# Substitutions at the interface of a nanobody with a SinR family protein

The target was a bacterial SinR family protein.

Target sequence: MSKIFLITYDLKEPGQDYSDLYEAIKGLGDWQHPLESVWMVKVNDFIVAQNIYDTLRPQIDENDLLFIVDITDRNRQGWLSKTVWTWLNKE

Starting nanobody sequence: EVQLVESGGGLVQPGGSLRLSCAASGRPLSGLPVAWYRQAPGKGRELVAGIPNEDNIIYADSVKGRFTISRDNAKNTLYLQMNSLRPEDTAVYYCAAYGLPIYKPSKTPTRSKDYWGQGTLVTVSS

A model of the two together, with the target as the first chain:
């Protein structure tokens, strides 16, 4: 009964403290951080990308980029840790 | 934080109607994603209908055209109008709200939390 969203960003101020963004992502639900700019979160299945966007957008500035996509049960492939793949395939 | 209390369940004949209510306290529902779930005996809990945001309403395919979710912000109450009920609609119905992290500039975000009611039983039987 959950959705998995992929969250990706491009943060333009490399010396800036983005800890509020990271804590906001972790606060969404069960999470993985498999790539430096990519997170995955499990949320309730009535949540849509707009909900996640509205939560995260205030934590970045106008120069930063943010993209969110529902990857639940989509064809996907990659070279990632076994821990991440086990998490992705666990219901 | 948020307390959710369902009511309106009961025994009804096939083809009948019921309206479920979910009264919320502690926090307005108008700012939260909200939903009705149900759980039939021996089955997992499934989404019935949801309001993820004010412009979006989701229904399970099995209830489209028969059930209507709505929210009364003045009464801080979520409703599920169930028409044309069938025996397969028999389940405990749960109200749910998703407490998104609360953010303000320069504030540490609070962690999100799921809120669930205790459930109300709907039995559809002749």
């Amino acid at each position: 009964m959950s959705k998995i969203f992929l969250i990706t960003y491009d943060l333009k101020e490399p010396g800036q403290d983005y800890s509020d963004l990271y804590e906001a992502i972790k606060g969404l639900g069960d999470w993985q951080h498999p790539l430096e700019s990519v997170w995955m979160v499990k949320v309730n299945d009535f949540i849509v990308a707009q909900n996640i966007y509205d939560t995260l957008r205030p934590q970045i500035d106008e120069n930063d980029l943010l993209f969110i996509v529902d990857i639940t049960d989509r064809n996907r492939q990659g070279w990632l840790s076994k821990t991440v793949w086990t998490w992705l395939n666990k219901e | 934080e948020v307390q959710l209390v369902e009511s309106g369940g009961g025994l009804v004949q096939p083809g009948g109607s019921l309206r479920l209510s979910c009264a919320a306290s502690g926090r307005p529902l108008s700012g939260l994603p909200v939903a009705w779930y149900r759980q039939a005996p021996g089955k997992g809990r499934e989404l019935v209908a949801g309001i993820p945001n004010e412009d979006n309403i989701i229904y399970a395919d099995s209830v489209k055209g028969r059930f209507t979710i709505s929210r009364d912000n003045a009464k801080n109450t979520l409703y599920l109008q169930m028409n044309s009920l069938r025996p397969e609609d028999t389940a405990v119905y749960y109200c749910a709200a998703y407490g998104l992290p609360i953010y303000k500039p320069s504030k540490t975000p609070t962690r999100s939390k799921d809120y669930w009611g205790q459930g109300t039983l709907v039995t559809v039987s002749s």

All structures and effects on binding described here were predicted by computation, and none was measured.

## The CDR3 and CDR1 loops

Judged against the starting design, which served as the template until a candidate improved on it, Y103F/P109D (numbered sequentially along the chain) conferred essentially no change in predicted binding. In CDR3, F103 kept the tyrosine's packing against target Q59 and added A24, while D109 lost the proline's contact with target E23. The tyrosine hydroxyl appeared dispensable, although opposing effects may have cancelled.

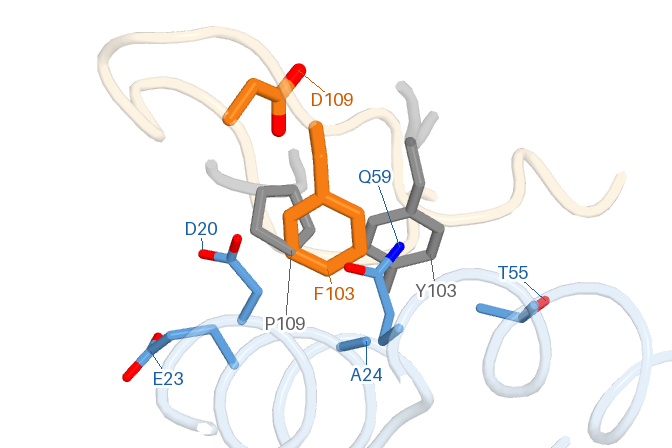
Y103F/P109D near target E23, A24 and Q59, with old side chains in gray, new ones in orange and target residues in blue. In every panel, a dashed line is a polar contact in that particular model; the text follows the consensus of the predictions, so the two can differ.

Following P33I/L100F, the binder was predicted to bind more weakly. P33 in CDR1 had rested against target F46 and I47, whereas L100 in CDR3 had only grazed target N51 and T55. The candidate could not be placed reliably, so its contacts were unknown. The larger side chains may have fitted poorly.

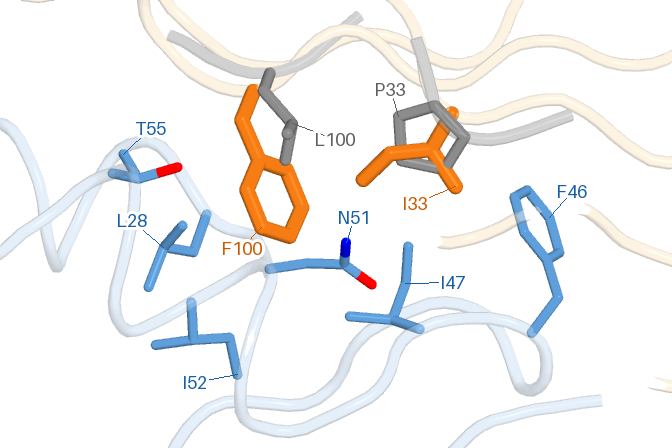
P33I/L100F near target F46, I47, N51 and T55.

With P109I/D114E, both in CDR3, the modelled binder held the target more firmly and became the template. I109 retained the contact with target E23 and extended along the same helix to D20. E114 preserved the hydrogen bond to target N44 and, being one methylene longer, also packed against it. Either addition could have contributed.

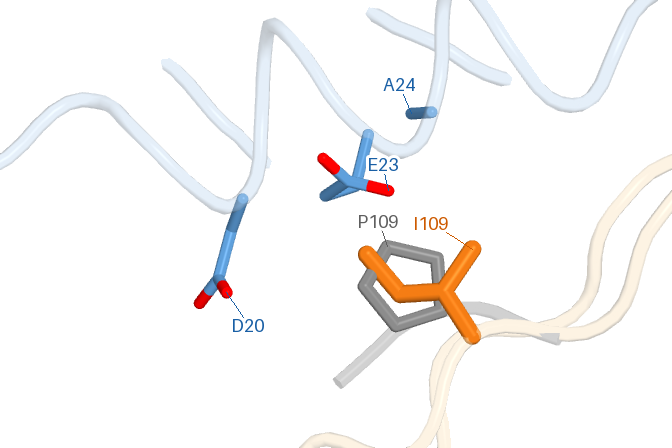
P109I beside target D20, E23 and A24.

Candidate P101M/S112Y showed a loss of predicted affinity. In the template's CDR3, P101 lay against target G27, L28 and T55, and S112 hydrogen-bonded to the backbone of target G27 and L28. No dependable binding geometry emerged for the candidate. Exchanging a rigid proline for flexible methionine may have loosened the loop, but the tyrosine could also have been responsible.

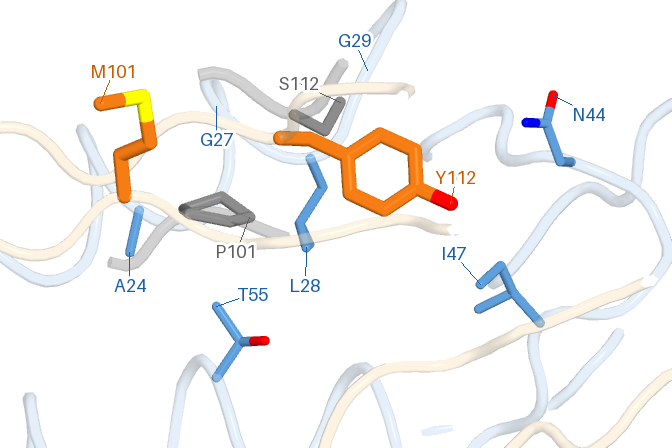
P101M/S112Y around target G27, L28 and T55.

Relative to the template, P33W/L100S greatly diminished predicted binding. It replaced the proline lying on target F46 and I47 with a bulky indole, and the leucine now resting on target N51 with a small polar group. The new arrangement was uncertain, leaving crowding at one site and lost packing at the other as plausible causes.

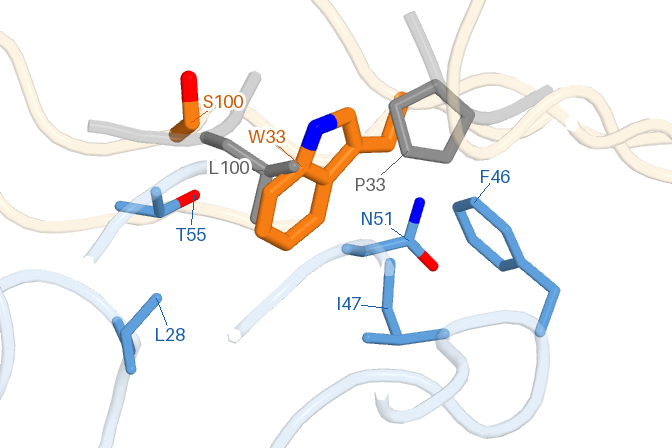
P33W/L100S with target F46, I47 and N51.

After R111K/S112K in CDR3, the binder was expected to bind more weakly. R111 had hydrogen-bonded to the backbone of target K26, next to the bonds from binder S112 to target G27 and L28. The lysines' contacts could not be established. They may have reproduced this backbone recognition poorly, even though position 111 kept its positive charge.

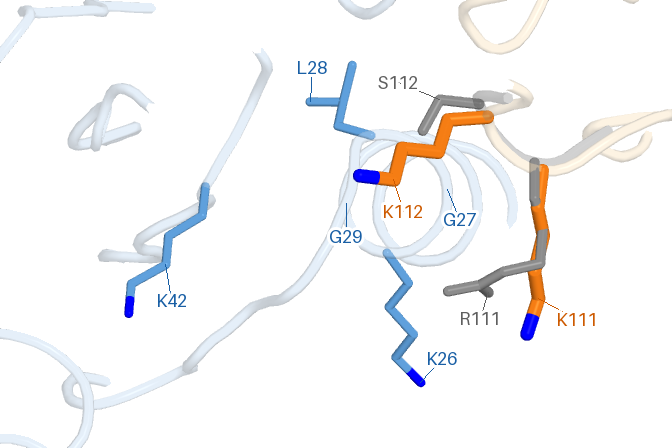
R111K/S112K beside target K26, G27 and L28.

Carrying Y103F/E114G, the modelled binder held the target about as firmly, and the template was retained. F103 still touched target Q59 and also reached D20, whereas glycine gave up the hydrogen bond and packing with target N44. The glutamate's contacts therefore seemed nonessential, unless the phenylalanine compensated for them.

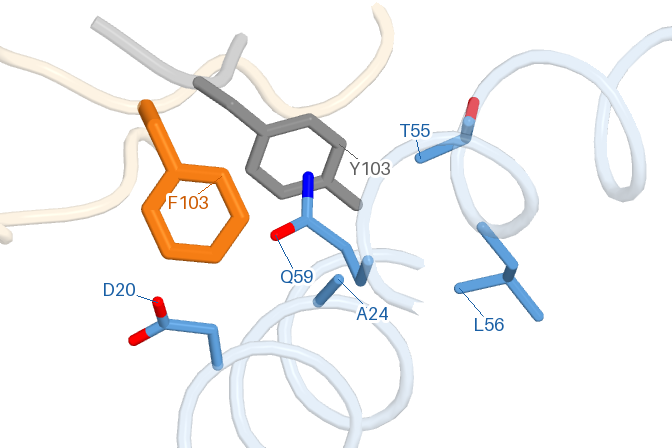
Y103F near target D20 and Q59.

Candidate P33L/L100Y gave a large loss of predicted affinity. Both substitutions enlarged side chains that had packed against the target, P33 on F46 and I47 and L100 on N51. The binder's position was too uncertain to assign new contacts. A need for proline's compact ring was a reasonable inference, but position 100 had again changed alongside it.

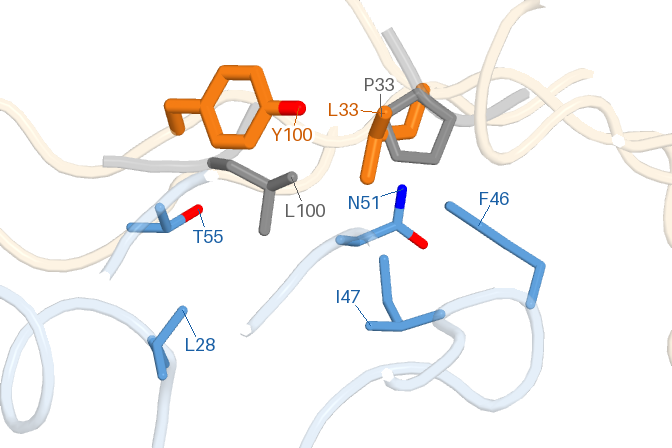
P33L/L100Y near target F46, I47 and N51.

Compared with the template, P33M/Y98F conferred much poorer predicted binding, with no well-defined complex. Binder P33 and the CDR3 residue Y98 had shared target F46 and I47, and Y98 had also hydrogen-bonded to the backbone of target L28. Phenylalanine cannot make that bond, but another loss involving P33, this time with L100 intact, strengthened the suspicion that the proline mattered.

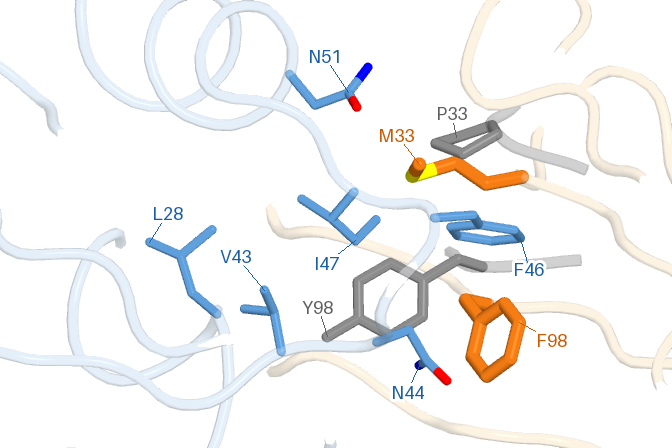
P33M/Y98F among target L28, N44, F46 and I47.

Following V34T/S112R, the binder was predicted to bind about as strongly as before, and neither substitution was kept. T34 in CDR1, like valine, only brushed target F46. R112 preserved the main-chain hydrogen bond with target G27, still bonded to the L28 backbone and reached G29, while binder Y98 gained a bond to target N44. Position 112 could evidently accept a long side chain, perhaps because its backbone supplied part of the interaction.

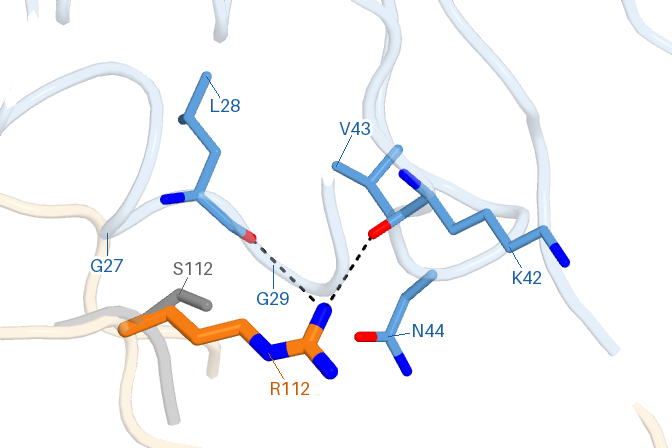
S112R beside target G27, L28 and G29.

With L100Q/R111N, the modelled binder held the target far less firmly. Polar amides replaced the leucine that had covered target N51 and the arginine that had reached the backbone of target K26. No trustworthy placement was obtained. Reduced nonpolar packing or asparagine's shorter reach might have explained the decline.

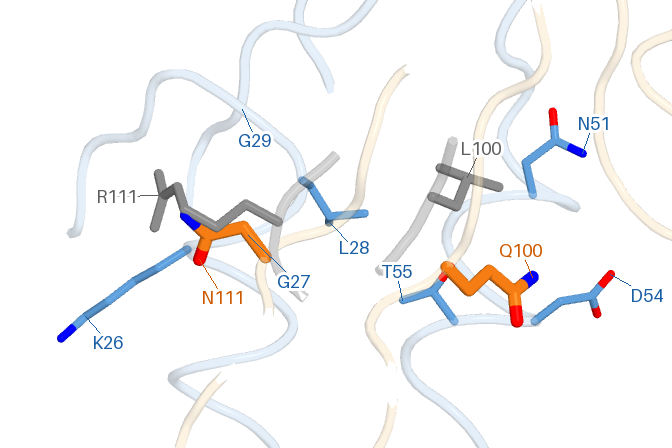
L100Q/R111N near target K26, G27 and N51.

## CDR3 around target D20 and N44

Candidate Y103K/K107G produced a large gain in predicted affinity and became the template. Where tyrosine had leaned on target Q59, K103 packed against target D20 and formed a salt bridge with it. Position 107 only skimmed D20, before and after. A positive charge better placed to meet this acidic residue was a likely explanation, although glycine may also have helped the loop adjust.

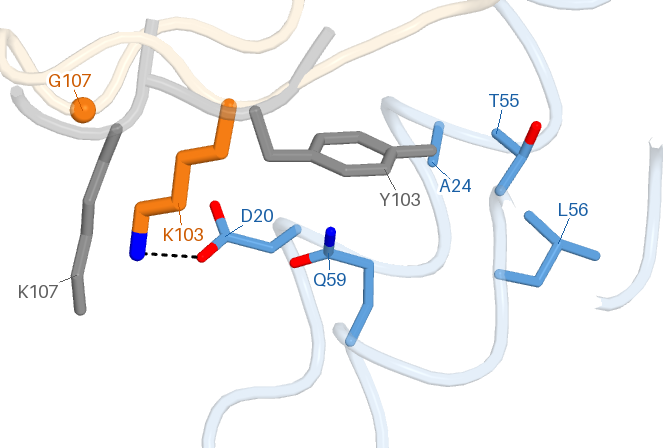
Y103K/K107G near target D20, A24 and Q59.

Judged against this template, Y98T/S106D improved predicted binding and was carried forward. T98 hydrogen-bonded to target N44, giving up the tyrosine's bond to the target L28 backbone and its packing on N44, F46 and I47. Neither serine nor aspartate at CDR3 position 106 made a lasting contact. A small polar residue may have suited position 98, but the contacts alone did not explain the gain.

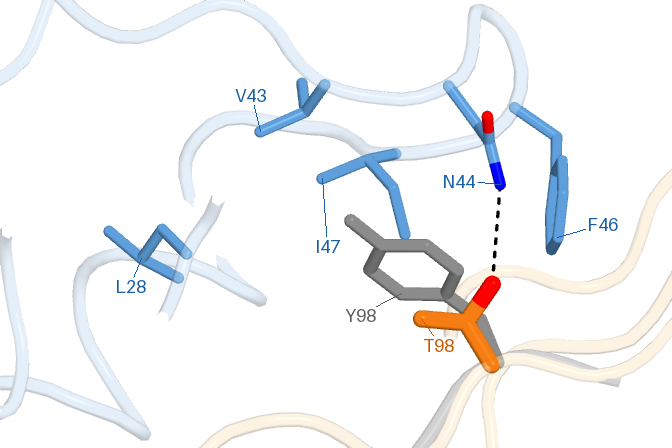
Y98T among target L28, N44, F46 and I47.

## The CDR loops and the surface around target F46

After P33L/S112Y, the binder was expected to bind more weakly. L33 stayed on target F46 but exchanged I47 for N51. Y112 maintained the contacts with target G27 and L28, adding packing on V43 and hydrogen bonds to N44, and binder P52 gained contact with target F46. These additions brought no net benefit, possibly because the proline's fit against target I47 was worth more.

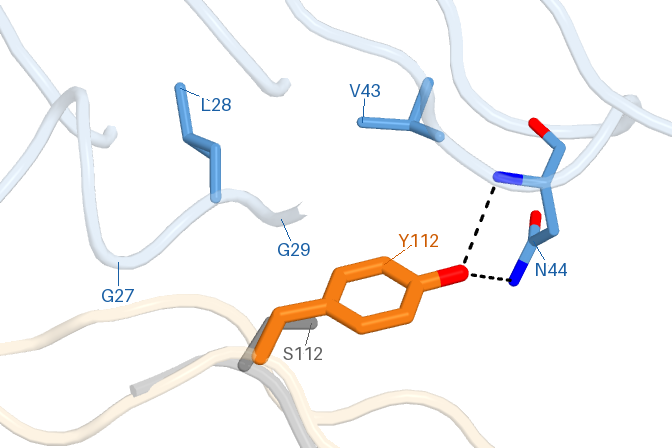
S112Y near target G27, L28, V43 and N44.

With V34I/I58L, the modelled binder held the target about as firmly, leaving the template unchanged. Position 34 remained at the fringe of target F46. In CDR2, L58 kept the isoleucine's contact with F46 and added target V48, suggesting that either aliphatic isomer could cover this nonpolar patch.

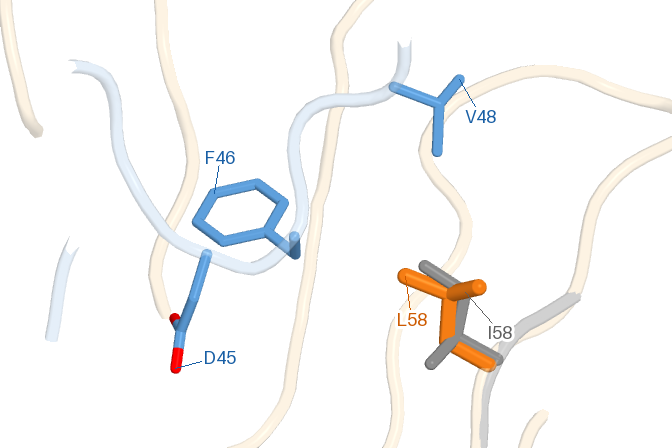
I58L beside target D45, F46 and V48.

Candidate P52I/E114P showed a large drop in predicted affinity. I52 in CDR2 retained the packing on target V48 and the backbone hydrogen bond to N51, and added contact with F46. P114 lost target N44, and binder framework residue L47 no longer packed against target D45. Because glycine had been tolerated at 114, altered backbone geometry from removing one proline or introducing another seemed likelier than the lost N44 bond alone.

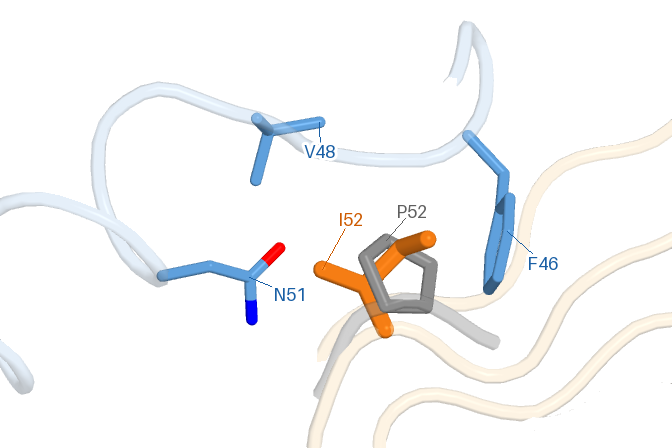
P52I beside target F46, V48 and N51.

Relative to the template, the CDR1 pair L29I/V34I conferred no appreciable change in predicted binding and was not adopted. Neither residue at position 29 engaged the target persistently, and I34, like valine, made only marginal contact with target F46. Parity was consistent with conservative changes at the edge of the interface.

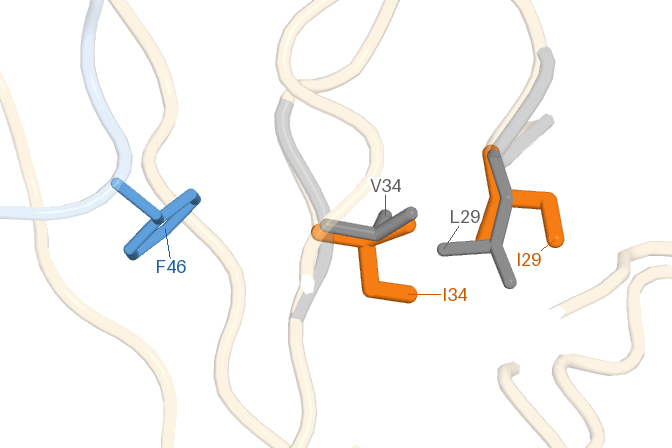
L29I/V34I shown with target F46.

Following L29I/I102V, the binder was predicted to bind about as strongly as before, and the template stood. Position 29 in CDR1 and position 102 in CDR3 lacked stable target contacts both before and after substitution, so these small aliphatic exchanges probably left the binding surface intact.

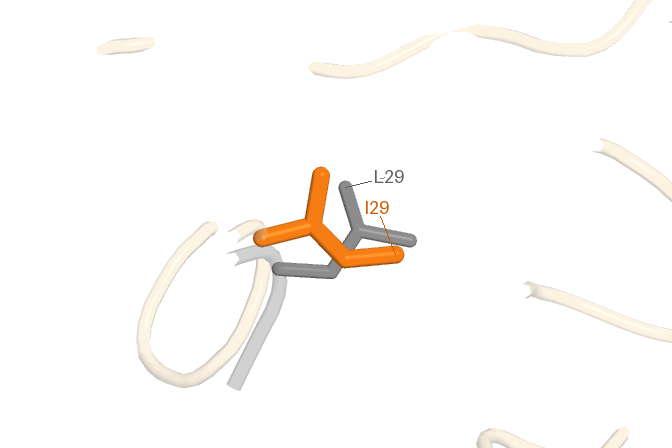
L29I, with no target residue close enough to be drawn.

## The complete interface

The best design combined P109I/D114E, Y103K/K107G and Y98T/S106D. Its predicted binding was far better than that of the starting nanobody, and its interface was modelled with confidence.

Final nanobody sequence: EVQLVESGGGLVQPGGSLRLSCAASGRPLSGLPVAWYRQAPGKGRELVAGIPNEDNIIYADSVKGRFTISRDNAKNTLYLQMNSLRPEDTAVYYCAATGLPIKKPDGTITRSKEYWGQGTLVTVSS

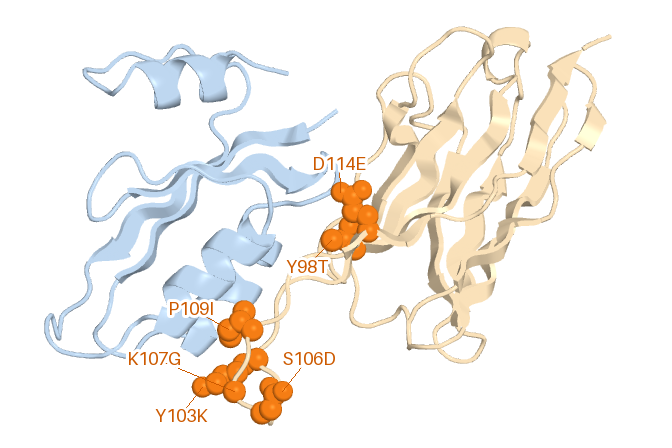
The final complex, with the target in pale blue, the binder in pale orange and side chains that differ from the start as orange spheres.

The predictions favored a binder that covered the target's F46, I47 and V48 loop with nonpolar side chains. Binder P33, A35, Y37, L47, P52 and I58 supplied this surface, with Y37 also hydrogen-bonding to target D45 and leucine acceptable at 58. In CDR3, L100 and P101 packed against the target helices, while R111 and S112 bonded to the backbone of target K26 and G27, respectively.

Near target D20 and E23, the favored combination was a positive side chain at binder position 103, glycine at 107 and an aliphatic residue at 109. Near target N44, it was the hydrogen-bonding pair T98 and E114, with D106 accompanying them away from the interface. These substitutions arrived in pairs, so their individual contributions remained unresolved.

The predictions disfavored every candidate that replaced binder P33, P52, L100, P101 or R111, as well as those with proline at 114 or tyrosine or lysine at 112, although a second substitution was always present. Conservative changes at 29, 34 and 102 offered little. Overall, they favored preserving the interface prolines and backbone hydrogen bonds, avoiding extra bulk at position 33, and placing a positive charge within reach of target D20.